# An antibody Fv against a DUF448 domain-containing protein

The starting design was an antibody Fv that sat against an arginine-rich surface of helices and loops on a DUF448 domain-containing protein from Actinomycetes. All structures and binding effects described here are computed estimates, and none was measured.

Target sequence: MAGPSPHRPERTCIGCRETAPRDQLMRLVREPAPDGTAPQIRLDPRKVAPGRGAWLHPDASCLDLALRRGGLARSFRGAVRTDQLLGDLEAFEPTIQWK

Starting design: VH: QVQLQQSGPRLVRPSQTLSLTCAISGDSVSNSAAAWSWIRQSPSRGLEWLGRTYMVIVWFNDYAVSVKSRITVNPDTSRNQFTLQLNSVTPEDTALYYCARLNFVTMSFDIWGQGTLVTVSS VL: QSALTQPASVSGSPGQSITISCTGTSSDVNDYDLISWYQQHPDKAPKVLLYEVSKRASGVSSRFSGSKSGNTASLTISGLQAEDQADYHCSSEGVNGSQVFGGGTKLTVL

This is the structural model for those sequences.
Amino acid sequence: MAGPSPHRPERTCIGCRETAPRDQLMRLVREPAPDGTAPQIRLDPRKVAPGRGAWLHPDASCLDLALRRGGLARSFRGAVRTDQLLGDLEAFEPTIQWK
Amino acid sequence: QVQLQQSGPRLVRPSQTLSLTCAISGDSVSNSAAAWSWIRQSPSRGLEWLGRTYMVIVWFNDYAVSVKSRITVNPDTSRNQFTLQLNSVTPEDTALYYCARLNFVTMSFDIWGQGTLVTVSS
Amino acid sequence: QSALTQPASVSGSPGQSITISCTGTSSDVNDYDLISWYQQHPDKAPKVLLYEVSKRASGVSSRFSGSKSGNTASLTISGLQAEDQADYHCSSEGVNGSQVFGGGTKLTVL
């Protein structure tokens, strides 16, 4: 049976839970902690880092939804640290009010 | 082993504030994979979720619409506990109150306190 | 926000299988896998049995299973035992991240 011919890979935003083309989303990844503490979540702006990723629209409302309702912990299957994530986002898209 | 230990008064007069405390051992109130919740139970309403507090980048609170104007749930990181404050109580607030951990990975309440029966009467 | 509807009571004899239903809206049940089930013995706090519709919590017997069809989730207890006599509650995530519970089902083991 012939399957559809994908023309743009799609991913689901962890905030709003809608699908979108991959090139319209940001990728978040776990940065492992060497000493067993919870891993950091970091922005992967080139979308090339290995490991488990999550996808997010580049806007504050989707970030807010992902932070509420446990979206990050659910997507990454456990506790995560987010101390550096706002800084990553502000550096990547400084015109957005992320807070 | 995660445990939740509740404390607080069991009798509150109408119009006063109901205050309860939930102490956490074996986990942190700042655990980003959890929300710290209050749920009450009565014969007429069954289990009723009231609200929660949790920390990701900042502290968040979510409250049930039915109590949103009267409720506050606060974390206390120095004592590793969280509190319920419900203002302006009436006899309809008489219930068995539980604190519980919502596990964000499973979206289930996997750890519960022992329960506190609070009676609101004159 | 929709309520989850459960039967008020069910009963069964030791060794039988029984099923408890939990019916809500499509957003409560059909569209997402966010149904959990709790067992509550008298004078005790609830204890999680299942999450994500059918996944058993740690230490829960395989006699407890879960499923859903349309807007109805089901808890099935096979090989019914006297210790299964308890109240059973379903829950789901409602709008804005609030949690909703069913009205509860009293299971009597005859």

Residues are numbered sequentially along each chain. In CDR-H1, heavy S32 and A33 met the target loop at V80 and A79. CDR-H2 covered target L67 and R68, and heavy D62 formed a salt bridge with the latter. CDR-H3 lay along target R69, G70, R74 and R77, while light E52 and E93 paired with target R74 and R69, respectively.

## CDR-H2, CDR-H3 and the adjoining light chain

Relative to the starting design, heavy I57D/M107Q was predicted to favor complex formation. Heavy I57 had rested against target L67, T82 and L86, whereas D57 only grazed L67 and T82. Heavy Q107 kept methionine's contact with target R74 and added a hydrogen bond to the target R69 backbone. That bond may explain the gain, although the mutations were not separated. Both were carried forward in the running best.

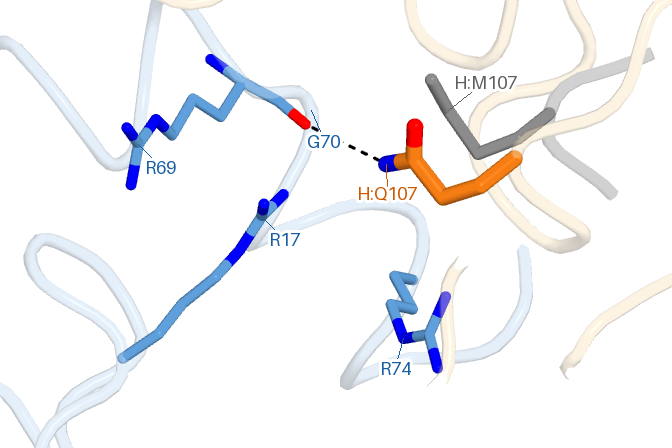
Heavy M107Q near target R69, G70 and R74, with the old side chain gray, the new one orange and target residues blue. Throughout, dashed lines are the polar contacts of just the one model drawn; some don't hold up in repeat predictions, and the text doesn't count them.

In the heavy Y54F/V105E variant, predicted recognition of the target was far poorer, and the binder could not be placed reliably. Phenylalanine lacks the hydroxyl through which heavy Y54 presumably bonded to the target R68 backbone, and glutamate put a charge where heavy V105 had leaned on target R77. Either change could have been responsible.

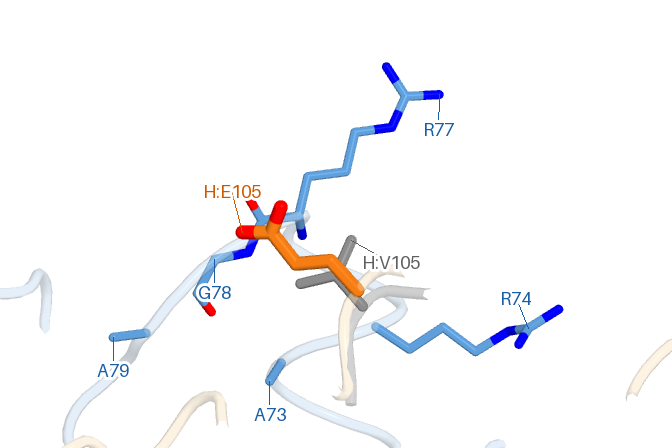
Heavy V105E, laid onto the earlier pose, near target A73, R74 and R77.

The computed affinity of the heavy Y54P/light E93R variant was far lower than that of the running best. No dependable complex emerged. Proline removed the ring and hydrogen bond at target R68, while arginine reversed the charge of light E93, which in the running best bridged target R17 and R69. Repulsion plausibly replaced attraction there.

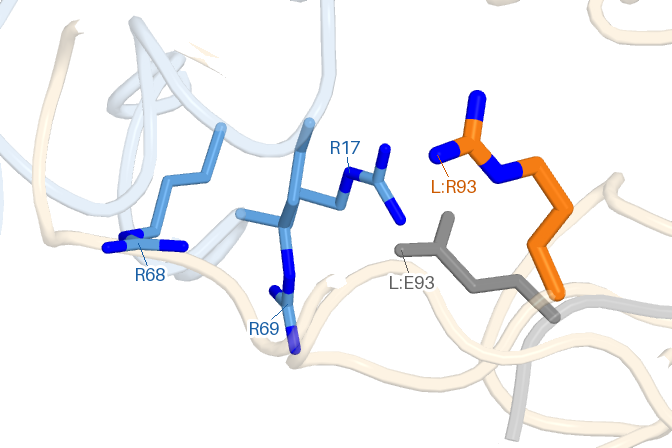
Light E93R, laid onto the earlier pose, near target R17, R68 and R69.

The binder with heavy D57R/F104Y was expected to bind far less avidly than the running best, and its position was uncertain. Arginine at heavy 57, formerly near target L67 and T82, added positive charge facing a basic protein. The tyrosine hydroxyl may also have fitted poorly where heavy F104 had covered target R69 and G70.

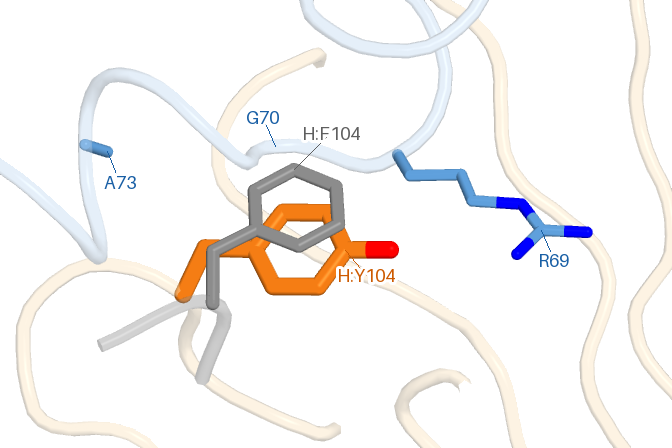
Heavy F104Y near target R69, G70 and A73.

## CDR-L3 and the edges of the site

Mutated by light L34Q/E93W, the binder was predicted to bind much less strongly, with no clear bound arrangement. Light L34 had only brushed target R17 and R74. Losing the light E93 salt bridges to a bulky, neutral ring therefore seemed the likelier cause.

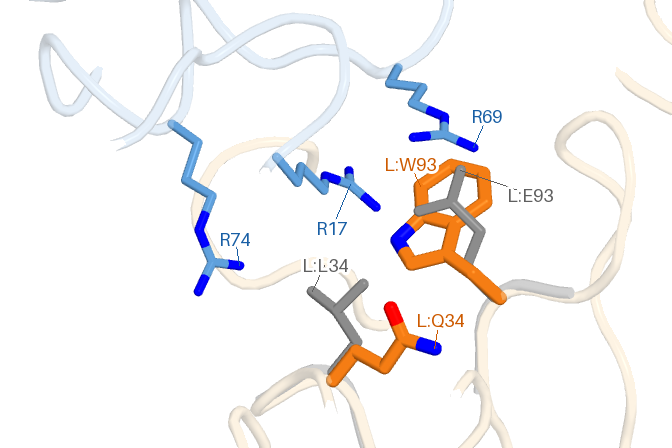
Light L34Q/E93W, laid onto the earlier pose, near target R17, R69 and R74.

Introducing heavy D57S/light E93L gave looser modelled binding. Heavy S57 gained a hydrogen bond to target T82, but light L93 merely lay against target R69, where glutamate had paired with both R17 and R69. Heavy Q107 also lost contact with target R74. Nonpolar contact appeared to be a poor substitute for charge pairing.

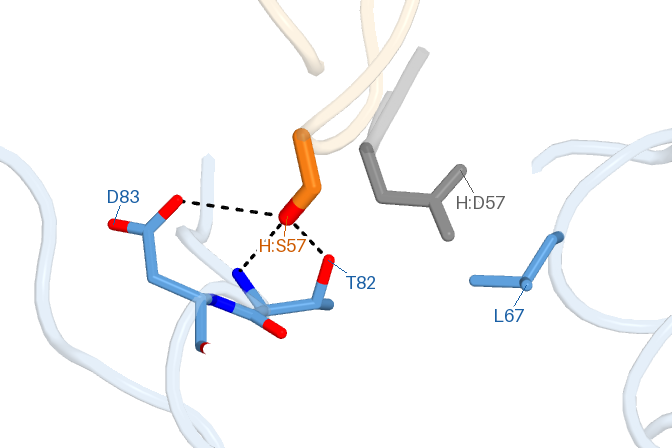
Heavy D57S near target L67, T82 and D83.

Relative to the running best, heavy A33L was predicted to disfavor complex formation strongly. The alanine had sat against target A79, and with leucine no reliable placement was found. This single mutation suggested that the target loop left little room for a larger side chain.

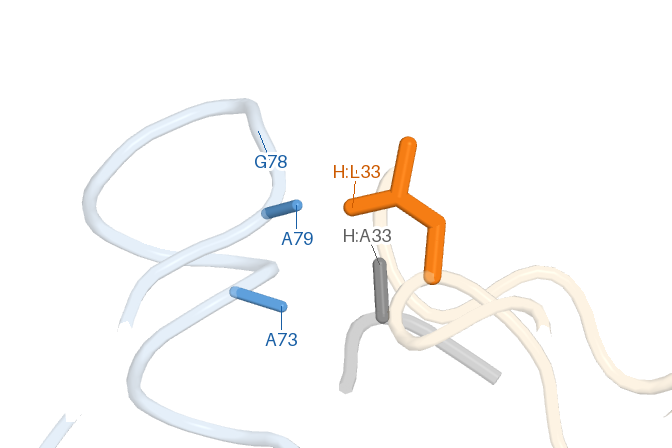
Heavy A33L near target A73, G78 and A79.

In the light G97D variant, modelled recognition was poorer. The glycine had made no lasting contact, and the aspartate formed a salt bridge with target R69, so the contacts did not explain the decline. Glycine may permit a loop shape that aspartate strains.

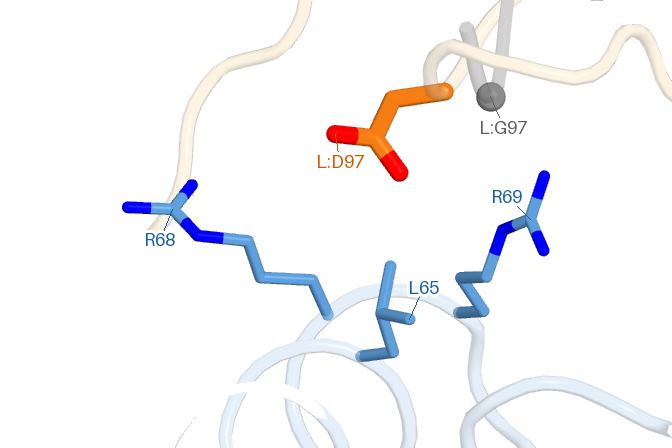
Light G97D near target L65, R68 and R69.

The predicted affinity of the heavy F60Q/light E93Y variant was far below that of the running best, and its geometry was unresolved. It gave up both the heavy F60 ring against target L67 and R68 and the light E93 charge between target R17 and R69. Earlier variants made the missing charge the stronger suspect.

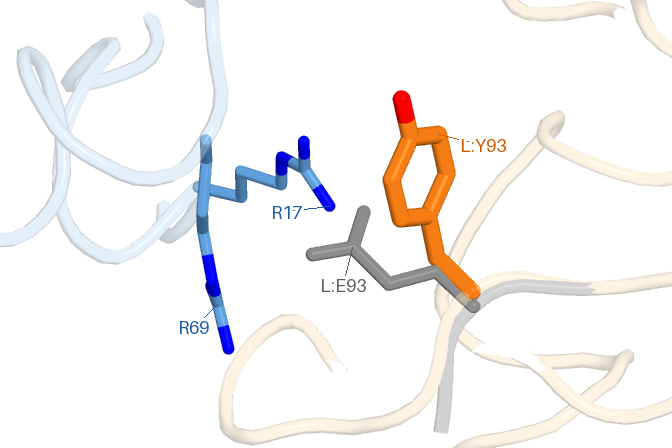
Light E93Y, laid onto the earlier pose, near target R17 and R69.

## CDR-L1 and the target helix

The binder with light N30L was expected to bind more avidly than the running best. The asparagine had no persistent target contact, whereas leucine lay against target R69, perhaps along the aliphatic part of its side chain. Elsewhere, the heavy V105 backbone gained a hydrogen bond to target R74, while heavy Q107 lost contact with target R74 and light Y32 with target R17. The benefit may thus have been partly indirect. This variant became the running best.

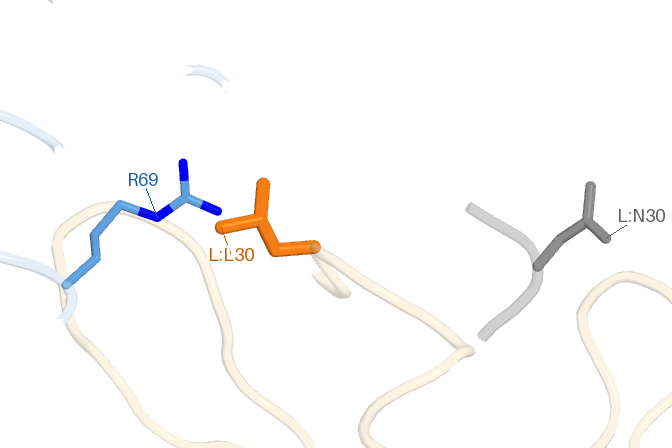
Light N30L near target R69, with the old binder laid onto the new pose.

With heavy F60R/light D31G added, the binder was predicted to bind more strongly. Heavy R60 preserved the contacts with target L67 and R68 and formed a salt bridge with target D64, despite lying near the like charge of R68. Light G31 gave up the aspartate's salt bridge with target R17, and the heavy V56 backbone gained a hydrogen bond to target T82. The new charge pair was a plausible, though unisolated, contributor. Both mutations entered the running best.

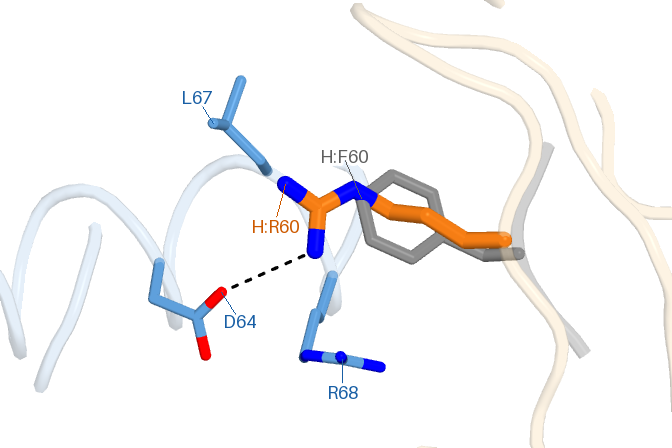
Heavy F60R near target D64, L67 and R68.

## Heavy-chain packing and light-chain charges

Introducing heavy V56I/F104V gave much looser computed binding and no trustworthy structure. Heavy V56 had engaged target L67 and T82, and heavy F104 had covered target R69 and G70. Isoleucine may have crowded the first site, or valine may have left the second underfilled.

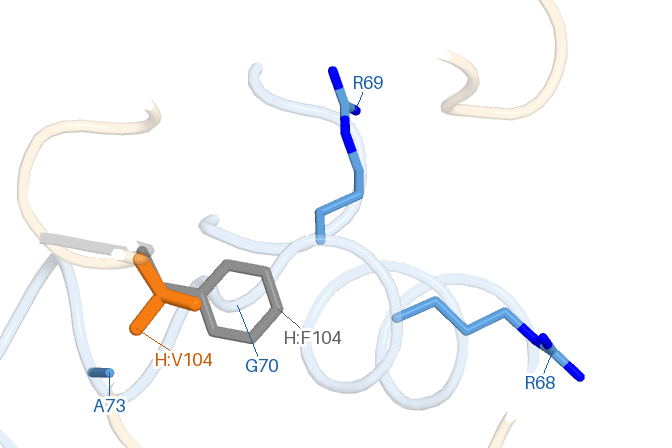
Heavy F104V, laid onto the earlier pose, near target R69, G70 and A73.

Relative to the running best, heavy D57S left predicted complex formation essentially unaffected. The aspartate's contact with target L67 gave way to a glancing one with target T82, and the heavy V56 hydrogen bond to T82 disappeared. The mutation was not retained, but its neutrality pointed to light E93L as the cause of their earlier joint decline, albeit on a different background.

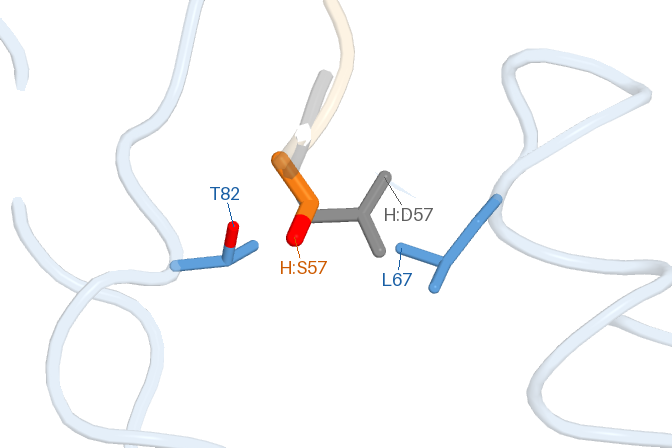
Heavy D57S near target L67 and T82.

In the light E52L/E93R variant, predicted recognition was far poorer, with no settled binding mode. Leucine could not reproduce the salt bridge from light E52 to target R74, and arginine again placed positive charge where target R17 and R69 had met an acid. Lost charge complementarity was the likely explanation.

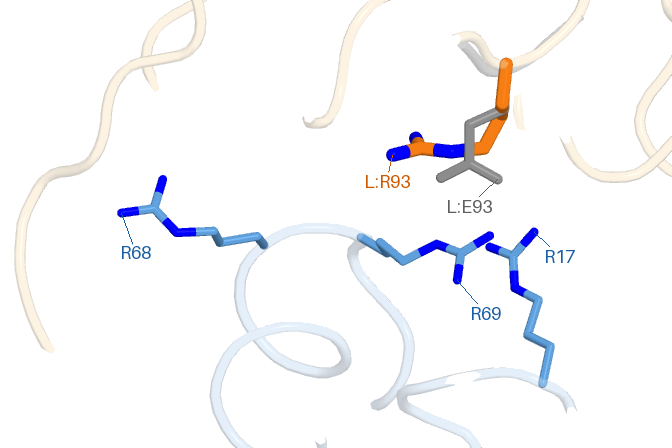
Light E93R, laid onto the earlier pose, near target R17, R68 and R69.

The modelled affinity of the heavy A33W/D57Q variant was far lower than that of the running best. The new residues still touched target A79 and L67, respectively. Heavy V56 lost its bond to target T82, light K55 approached the like-charged target R77, and light E93 gained close contact with target R69. These shifts hardly explained so large a loss, although the result with heavy A33L cast suspicion on bulk at that position.

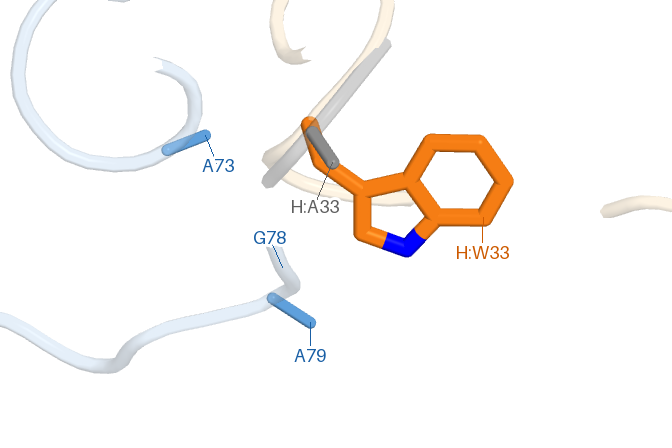
Heavy A33W near target A73, G78 and A79.

## The interface as a whole

The best design overall carried heavy I57D/F60R/M107Q and light N30L/D31G. It was predicted to bind far better than the starting design, and its interface was modelled with confidence.

Final design: VH: QVQLQQSGPRLVRPSQTLSLTCAISGDSVSNSAAAWSWIRQSPSRGLEWLGRTYMVDVWRNDYAVSVKSRITVNPDTSRNQFTLQLNSVTPEDTALYYCARLNFVTQSFDIWGQGTLVTVSS VL: QSALTQPASVSGSPGQSITISCTGTSSDVLGYDLISWYQQHPDKAPKVLLYEVSKRASGVSSRFSGSKSGNTASLTISGLQAEDQADYHCSSEGVNGSQVFGGGTKLTVL

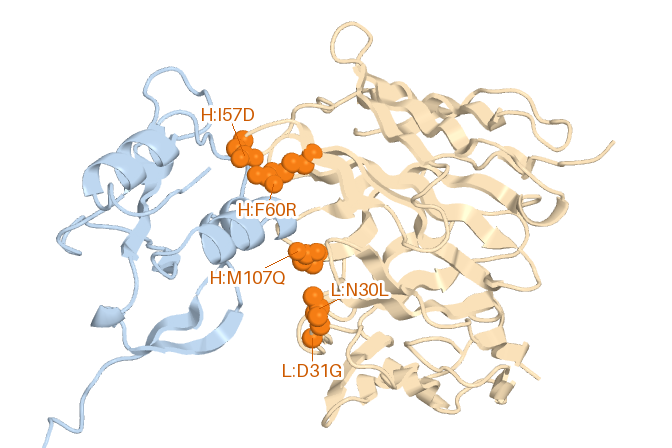
The whole final complex, with the target pale blue, the binder pale orange and side chains that differ from the start as orange spheres.

The predictions favored a binder that met the target's arginines with well-placed acids: light E93 at target R17 and R69, light E52 at target R74, and heavy D62 at target R68. Around these, they favored aromatic heavy Y54 and F104 over target R68 to G70, a small heavy A33 against target A79, and valines at heavy 56 and 105 against target L67 and R77. Leucine at light 30 helped on its own, although its contact with target R69 did not persist in the final model. A hydrogen-bonding glutamine at heavy 107 and an arginine at heavy 60 reaching target D64 each belonged to a favorable pair, while heavy 57 accepted either aspartate or serine.

The predictions argued most consistently against replacing light E93 or enlarging heavy A33. Changes to heavy Y54 and F104 also fared badly, although, like those at light E93, they always accompanied another mutation. Negative charge was not favored everywhere: at light 97, glycine was preferred even to an aspartate that formed a salt bridge.